# Designing a minibinder against a Hymenobacter SpoIIAA-like protein

The target is a SpoIIAA-like protein from Hymenobacter, or possibly one domain of it.

Target sequence: MIITDFDCLRIQYSAELSLIRYQWQKAGSLTGFRAALNHVLALVQQHQVQYCLLDLHDLPDIGIEEQVWLGTQWLPRIVRHQARQVALVVPVSRQYNQMVVESLLKLGRAFIRFEVQYFSDPLAALDWLTCSEEEMTRLQLEWQAAGGI

Starting minibinder, 86 residues: SSPEAEELREAAEDFLELIRERSESYDPEDAREWAIYFARALGAEARALDVDPELRGLLRSALRELVRELGEEVYEAVEEAIERLR

Folding the sequences together gives this model.
Amino acid sequence: MIITDFDCLRIQYSAELSLIRYQWQKAGSLTGFRAALNHVLALVQQHQVQYCLLDLHDLPDIGIEEQVWLGTQWLPRIVRHQARQVALVVPVSRQYNQMVVESLLKLGRAFIRFEVQYFSDPLAALDWLTCSEEEMTRLQLEWQAAGGI
Amino acid sequence: SSPEAEELREAAEDFLELIRERSESYDPEDAREWAIYFARALGAEARALDVDPELRGLLRSALRELVRELGEEVYEAVEEAIERLR
């Protein structure tokens, strides 16, 4: 299902697949970044989500203050959650944000138990998380019907 | 206190809880690396926000607990942060 609780995020949730997909919607602005990531944390914990797709496509470069917030306030809470696989979709134009994410994963590595992979294509990420072309296609059609790419 | 200051208090409590709850399930060296980062960031942020003396005391106490949980390897970063919280 598509969740529309936050203007800066498009969210897809599947209880059957234990899967959540997030994409930032405010190109050029980090307004609401911390609130949006806390919303992600709440949903992942509430639903005990096992498979996560974080699409960083339109996310502006994460500034130093947000990086510190992530490493001190967000990361300690998210690593308590026992996900299995996390796919990160990182566009070629956002290599800085890939470096930020890699630094956070290194920082919290003592407590990270999930497998992480990077993708440039969200369909490749969905395929990896679902291991099913049928389920990937169904999720992508739902996403596109809601205005996603 | 401000919402940002309250978030710092919660962050310190959450991080200490994480360290204690998972004490048998993590590599201590990796946990110390994160704790060093955390202590320095917490001290700097609390100073930048000019948090009140009561919160400074609570943050110092939480930081001292990190030394007790993780050992001498985090001591320098913790004492540095405690000095900023005077």

The target's site spans helices and loops. It offers nonpolar side chains (Leu75, Pro76, Val79, Leu107, Phe111), a helical stretch at Gly71, Thr72 and Gln73, and positive charges at Arg77, Arg80, Arg109 and Arg113. The binder faces it with helices 1 and 2 and their connecting loop.

All structures and binding changes are computed, and none is confirmed by measurement. Each candidate makes replacements in the best binder so far, called the baseline, and is compared with it.

## 1. Ala31Ser, Ala41Lys

With Ala31Ser and Ala41Lys in helix 2, the candidate is predicted to bind far worse. In the baseline, Ala31 rests against target Phe111, and Ala41 grazes target Val68 and Thr72. No reliable complex emerges, so a misplaced hydroxyl or a crowded lysine is only a guess.

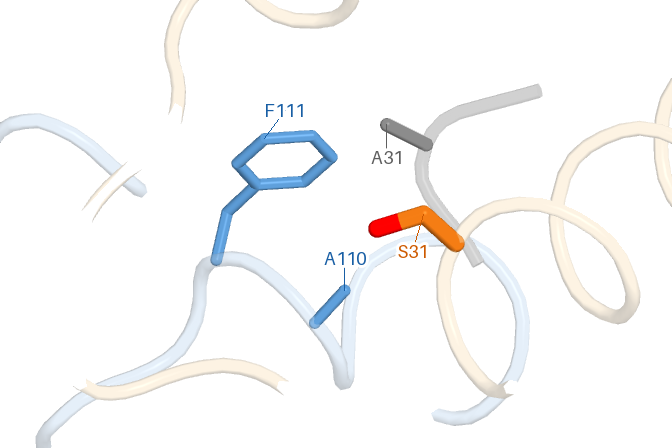
Ala31Ser beside target Ala110 and Phe111, with the old side chain gray, the new one orange and target residues blue. Here and below, any dashes link polar atoms that lie close in one sampled model; the description keeps to bonds found in a majority of the models.

## 2. Asp14Glu, Asp30Tyr

Asp14Glu and Asp30Tyr give far worse predicted binding. Asp14 in helix 1 and Asp30 in helix 2 form salt bridges with target Arg77 and Arg109, respectively. Glu14 only brushes its partner, while Tyr30 hydrogen-bonds to Arg109 but leaves target Ala110. Losing these charge pairs probably contributes.

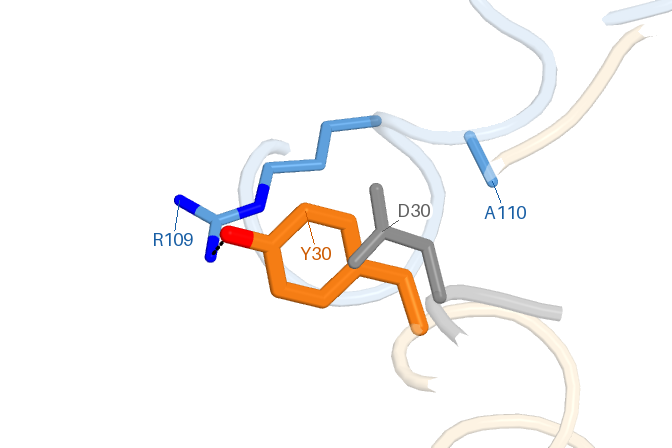
Asp30Tyr beside target Arg109 and Ala110.

## 3. Ile19Leu, Arg22Glu, Asp30Gln, Ala31Ser

Combining Ile19Leu, Arg22Glu, Asp30Gln and Ala31Ser yields a design predicted to bind far worse. Binder Ile19, Arg22 and Ala31 surround target Phe111, and Asp30 pairs with target Arg109. The replacements may disturb both arrangements, though the candidate's placement is uncertain.

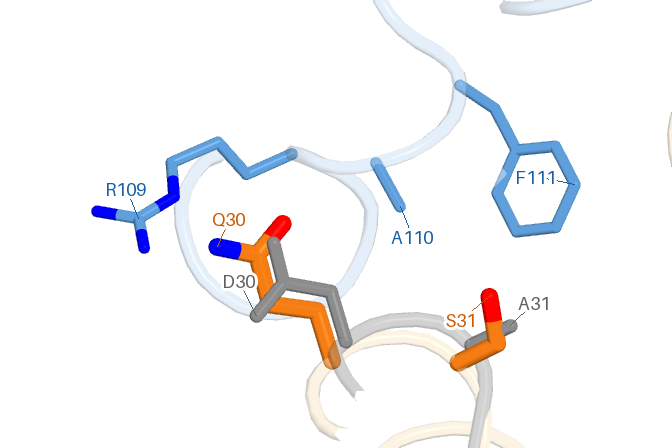
Asp30Gln and Ala31Ser with target Arg109, Ala110 and Phe111.

## 4. Leu18Ile, Trp34Tyr

With Leu18Ile and Trp34Tyr, the candidate is predicted to bind better and becomes the baseline. In helix 1, Ile18 keeps leucine's contacts with target Pro76, Val79, Arg80 and Phe111. In helix 2, Tyr34 preserves tryptophan's hydrogen bond to the target Gly71 backbone and its nonpolar packing, except against Val79. Binder Arg22 also loses contacts, so the contacts do not explain the gain.

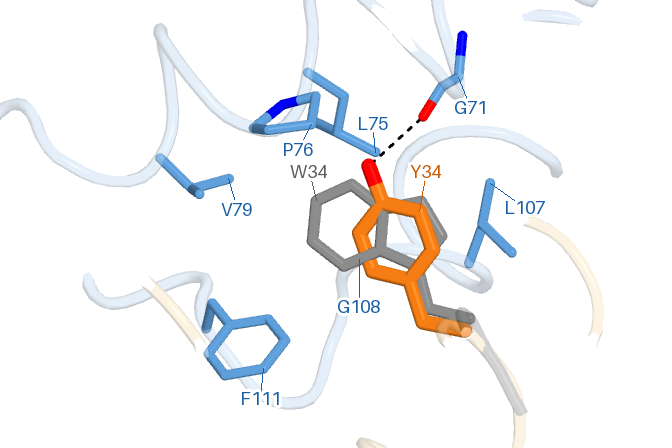
Trp34Tyr among target Gly71, Leu75, Pro76, Val79, Leu107 and Phe111.

## 5. Glu7Ala, Tyr34Phe

Predicted binding is far worse after Glu7Ala and Tyr34Phe. Glu7 lies against target Gln73 in the baseline, and phenylalanine lacks the hydroxyl that Tyr34 offers target Gly71. That bond may matter, but there are two replacements and no dependable structure.

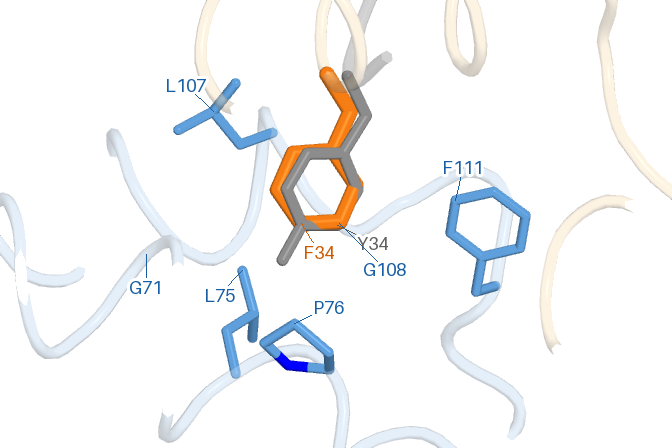
Tyr34Phe among target Gly71, Leu75, Pro76, Leu107 and Phe111.

## 6. Leu8Val, Ala11Ser, Glu17Ala, Tyr37Val

The candidate carrying Leu8Val, Ala11Ser, Glu17Ala and Tyr37Val is predicted to bind far worse. It removes Glu17's charge, paired with target Arg80, and Tyr37's ring, which covers target Gly71, Thr72 and Leu107. Binder positions 8 and 11 adjoin target Gln73. Without a trustworthy complex, the cause stays open.

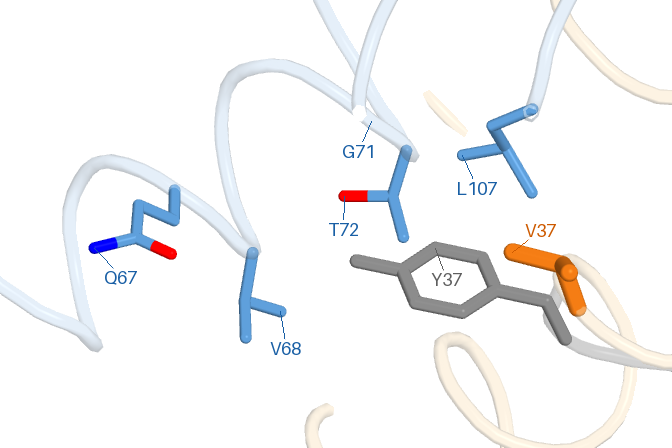
Tyr37Val overlaid on the baseline pose, near target Gly71, Thr72 and Leu107.

## 7. Glu10Tyr, Ile18Tyr, Asp30Glu, Phe38Leu

Glu10Tyr, Ile18Tyr, Asp30Glu and Phe38Leu make predicted binding far worse. The original residues meet target Arg77, Val79, Arg109 and Thr72, respectively, and their successors cannot be placed reliably. Tyrosine may be too bulky at position 18, where leucine and isoleucine both fit.

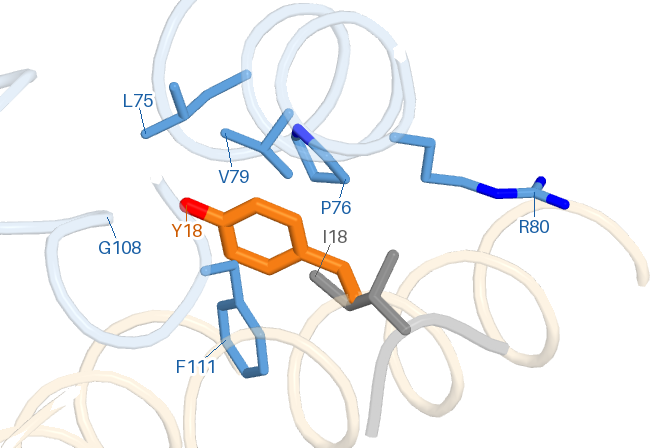
Ile18Tyr overlaid on the baseline pose, near target Pro76, Val79, Arg80 and Phe111.

## 8. Ala11Ser, Asp14Ser

The candidate carrying Ala11Ser and Asp14Ser is predicted to bind better, and both helix 1 replacements are kept. Ser11 retains alanine's packing against target Gln73 and adds a hydrogen bond to its backbone. Ser14 touches target Pro76 and Arg77, giving up a salt bridge to Arg77 that binder Glu7 now supplies. Small polar side chains may let this helix settle closely, although Ser11 did not rescue candidate 6.

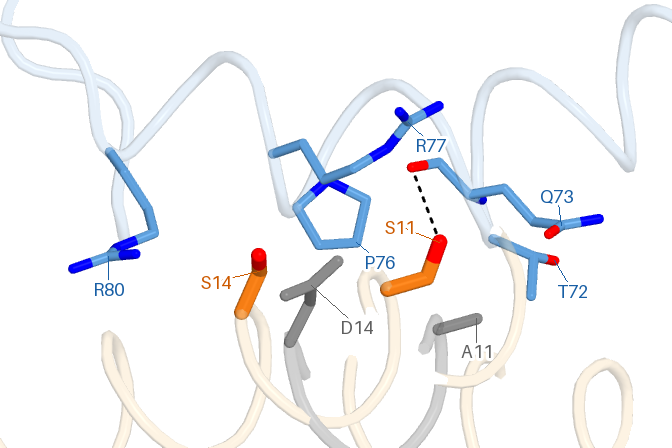
Asp14Ser and Ala11Ser with target Gln73, Pro76, Arg77 and Arg80.

## 9. Ser11Ala, Ser14Glu, Ile18Leu, Tyr34Phe

Ser11Ala, Ser14Glu, Ile18Leu and Tyr34Phe produce a design predicted to bind far worse. The hydroxyls that reach the target backbone at Gln73 and Gly71 disappear, and no convincing complex forms. Ala11 and Leu18 were accommodated earlier, which casts more suspicion on Glu14 and Phe34.

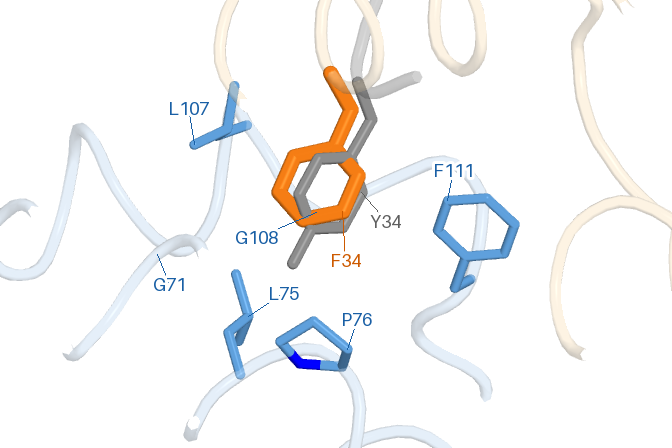
Tyr34Phe beside target Gly71, Leu75, Leu107 and Phe111.

## 10. Ile18Leu, Ala31Ile, Phe38Pro, Glu45Arg

With Ile18Leu, Ala31Ile, Phe38Pro and Glu45Arg, predicted binding is far worse. The new contacts are unresolved. Proline could distort helix 2 where Phe38 meets target Thr72 and Pro76, and Ile31 could crowd target Phe111.

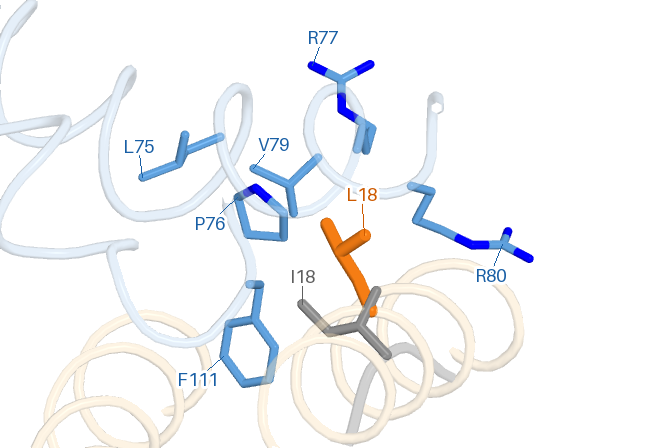
Ile18Leu overlaid on the baseline pose, near target Val79, Arg80 and Phe111.

## 11. Ser25Glu, Phe38Val

Pairing Ser25Glu with Phe38Val gives a candidate predicted to bind worse. In the loop, Glu25 gains a salt bridge with target Arg113, serine's hydrogen-bond partner. Val38 only skims target Gly71 and Thr72, whereas phenylalanine pressed against Thr72 and Pro76. Binder Tyr37 gains contact with target Thr72, but Leu8 loses target Gln73. The lost packing may outweigh the gains.

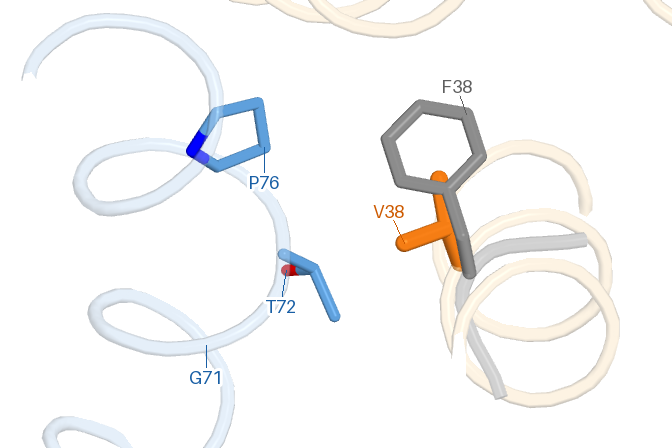
Phe38Val beside target Gly71, Thr72 and Pro76.

## 12. Glu10Lys, Asp30Trp

After Glu10Lys and Asp30Trp, the design is predicted to bind far worse. Two acids facing target Arg77 and Arg109 give way to a positive charge and a bulky ring. Poorer charge matching is plausible, though no reliable structure shows it.

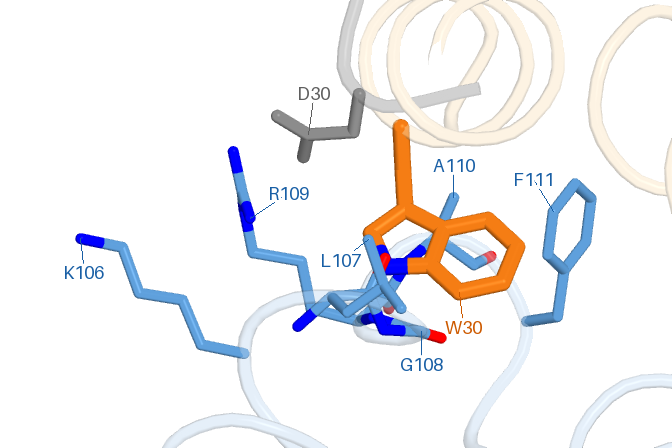
Asp30Trp overlaid on the baseline pose, near target Arg109, Ala110 and Phe111.

## 13. Phe15Pro, Asp30Phe

Phe15Pro and Asp30Phe lead to far worse predicted binding, with no clear docking arrangement. Proline removes the ring touching target Pro76 and may bend helix 1. Phe30 cannot reproduce aspartate's salt bridge with target Arg109.

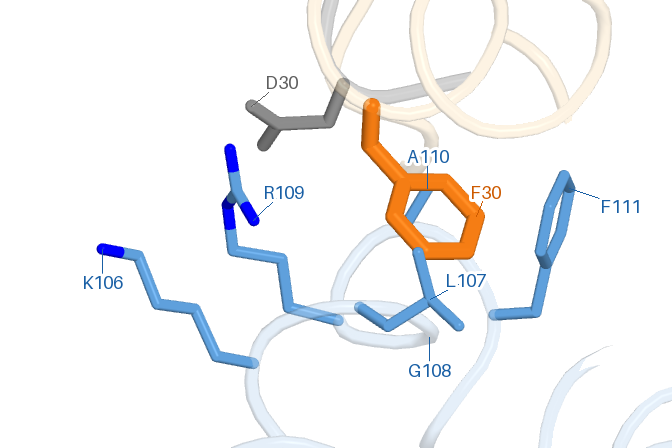
Asp30Phe overlaid on the baseline pose, near target Arg109, Ala110 and Phe111.

## 14. Ser25Glu, Phe38Val, Ala41Gly, Ala62Ile

Ser25Glu, Phe38Val, Ala41Gly and Ala62Ile produce a design predicted to bind better, and all four enter the baseline. Glu25 now hardly reaches target Arg113. Positions 38 and 41 loosen their contact with target Thr72, which binder Tyr37 picks up. Binder Ser11 gains a hydrogen bond to target Arg77, while Ile18 leaves target Arg80.

Only Gly41 and Ile62 distinguish this design from candidate 11, so one or both reverse that result. Glycine may let helix 2 sit differently, while Ile62 in helix 3, lacking steady target contact, might act through the binder's fold.

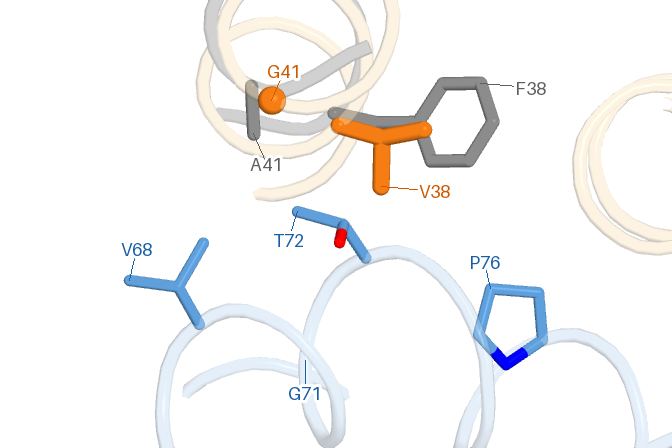
Phe38Val and Ala41Gly with target Val68, Gly71, Thr72 and Pro76.

## 15. Ile19Phe, Arg22Asp, Tyr34Glu, Gly41Gln

Together, Ile19Phe, Arg22Asp, Tyr34Glu and Gly41Gln make predicted binding far worse. In the baseline, Ile19 touches target Phe111, and Arg22 hydrogen-bonds to the target backbone at Val79 and Phe111. Aspartate's side chain cannot donate those bonds, and Glu34 would bring charge into a nonpolar patch. Either could hurt, but the new complex is uncertain.

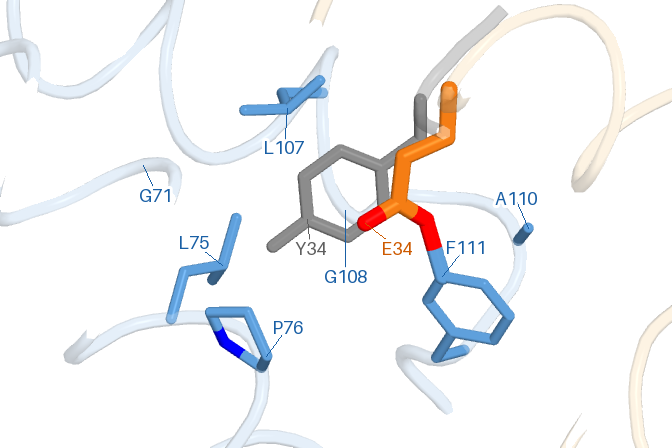
Tyr34Glu among target Gly71, Leu75, Pro76, Leu107 and Phe111.

## 16. Ser11Gln, Tyr26Gln, Glu33Asp, Gly41Tyr

The candidate with Ser11Gln, Tyr26Gln, Glu33Asp and Gly41Tyr is predicted to bind far worse and finds no dependable placement. Larger residues at 11 and 41 may crowd target Gln73 and Thr72. The binder also loses the loop's ring against target Ala110 and Phe111, and shortens an acid paired with target Arg109.

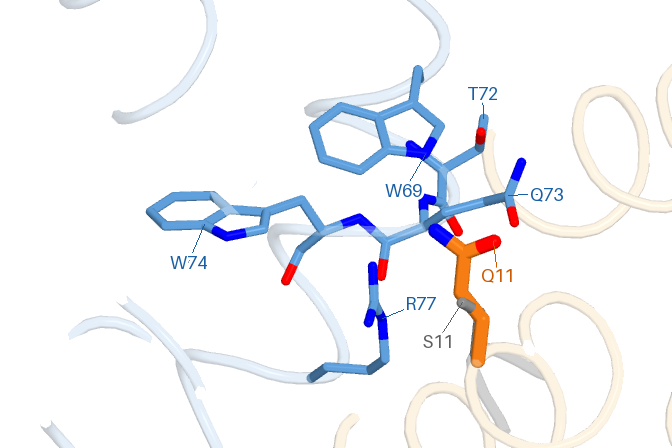
Ser11Gln overlaid on the baseline pose, near target Trp69, Gln73 and Arg77.

## 17. Tyr37Leu, Gly41Thr

With Tyr37Leu and Gly41Thr, the design is predicted to bind worse. Leu37 still meets target Thr72 and Leu107 but loses Gly71, while Thr41 contacts Thr72 more fully than glycine did. A flat ring may cover the target's glycine better than a branched side chain.

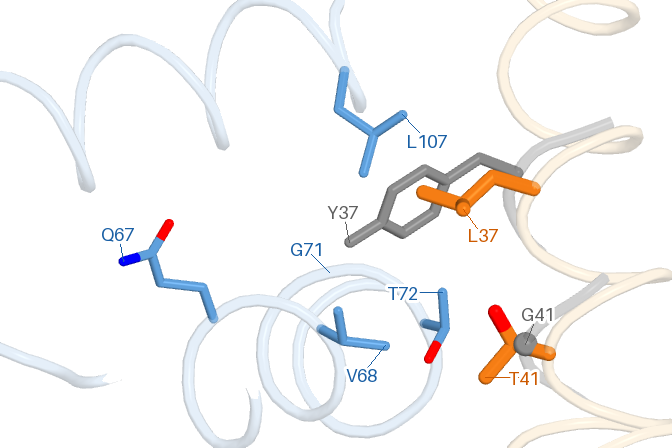
Tyr37Leu and Gly41Thr with target Val68, Gly71, Thr72 and Leu107.

## 18. Glu10Tyr, Glu25Ser

Glu10Tyr and Glu25Ser leave predicted binding about the same, so the baseline stands. Tyr10 lies against target Arg77 as glutamate did, and the Ser25 backbone hydrogen-bonds to target Arg113, which Glu25 scarcely reached. Neither acid appears essential here.

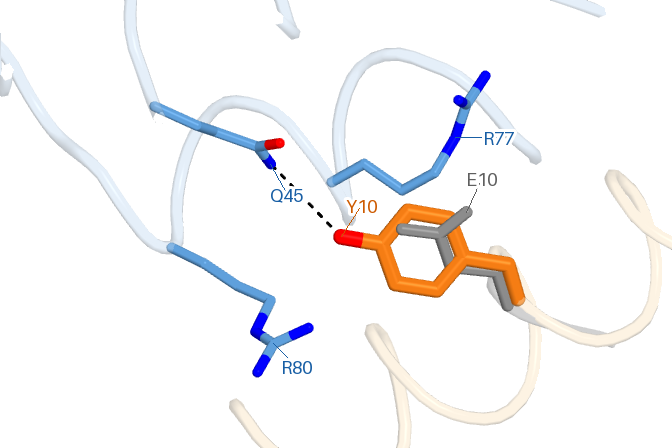
Glu10Tyr beside target Gln45, Arg77 and Arg80.

## The final design

Candidate 14 is the overall best and is predicted to bind far better than the start, with a confidently modelled interface. It carries Ala11Ser, Asp14Ser, Leu18Ile, Ser25Glu, Trp34Tyr, Phe38Val, Ala41Gly and Ala62Ile.

Final sequence: SSPEAEELRESAESFLEIIRERSEEYDPEDAREYAIYVARGLGAEARALDVDPELRGLLRSILRELVRELGEEVYEAVEEAIERLR

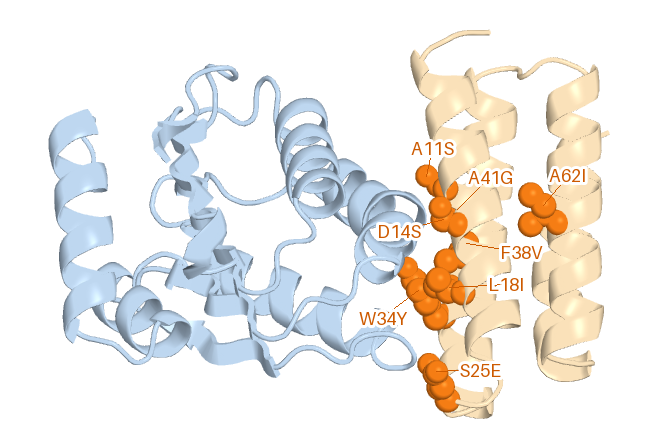
The final complex, with the target pale blue, the binder pale orange and side chains that differ from the start as orange spheres.

## What this target wants

Because replacements always came in groups, preferences at single positions are inferences.

The predictions favor enclosing target Phe111 with binder Ile18, Ile19, Tyr26, a small Ala31 and Tyr34. Position 34 appears to need an aromatic ring that also donates a hydrogen bond to target Gly71. Binder Phe15 and Tyr37 extend the packing over target Pro76, Thr72 and Leu107, while binder Arg22 bonds to the target backbone.

Around this core, the predictions favor acids facing target arginines: Glu7 with Arg77, Glu17 with Arg80, and Asp30 and Glu33 with Arg109. They also favor serines at binder positions 11 and 14 and very little bulk at 41. Positions 10 and 25 seem more tolerant, and Val38 is favored only alongside Gly41 and Ile62.

The predictions argue against prolines within the contacting helices, larger side chains at 31 or 41, removing the donor at 34 or the ring at 37, and replacing Asp30.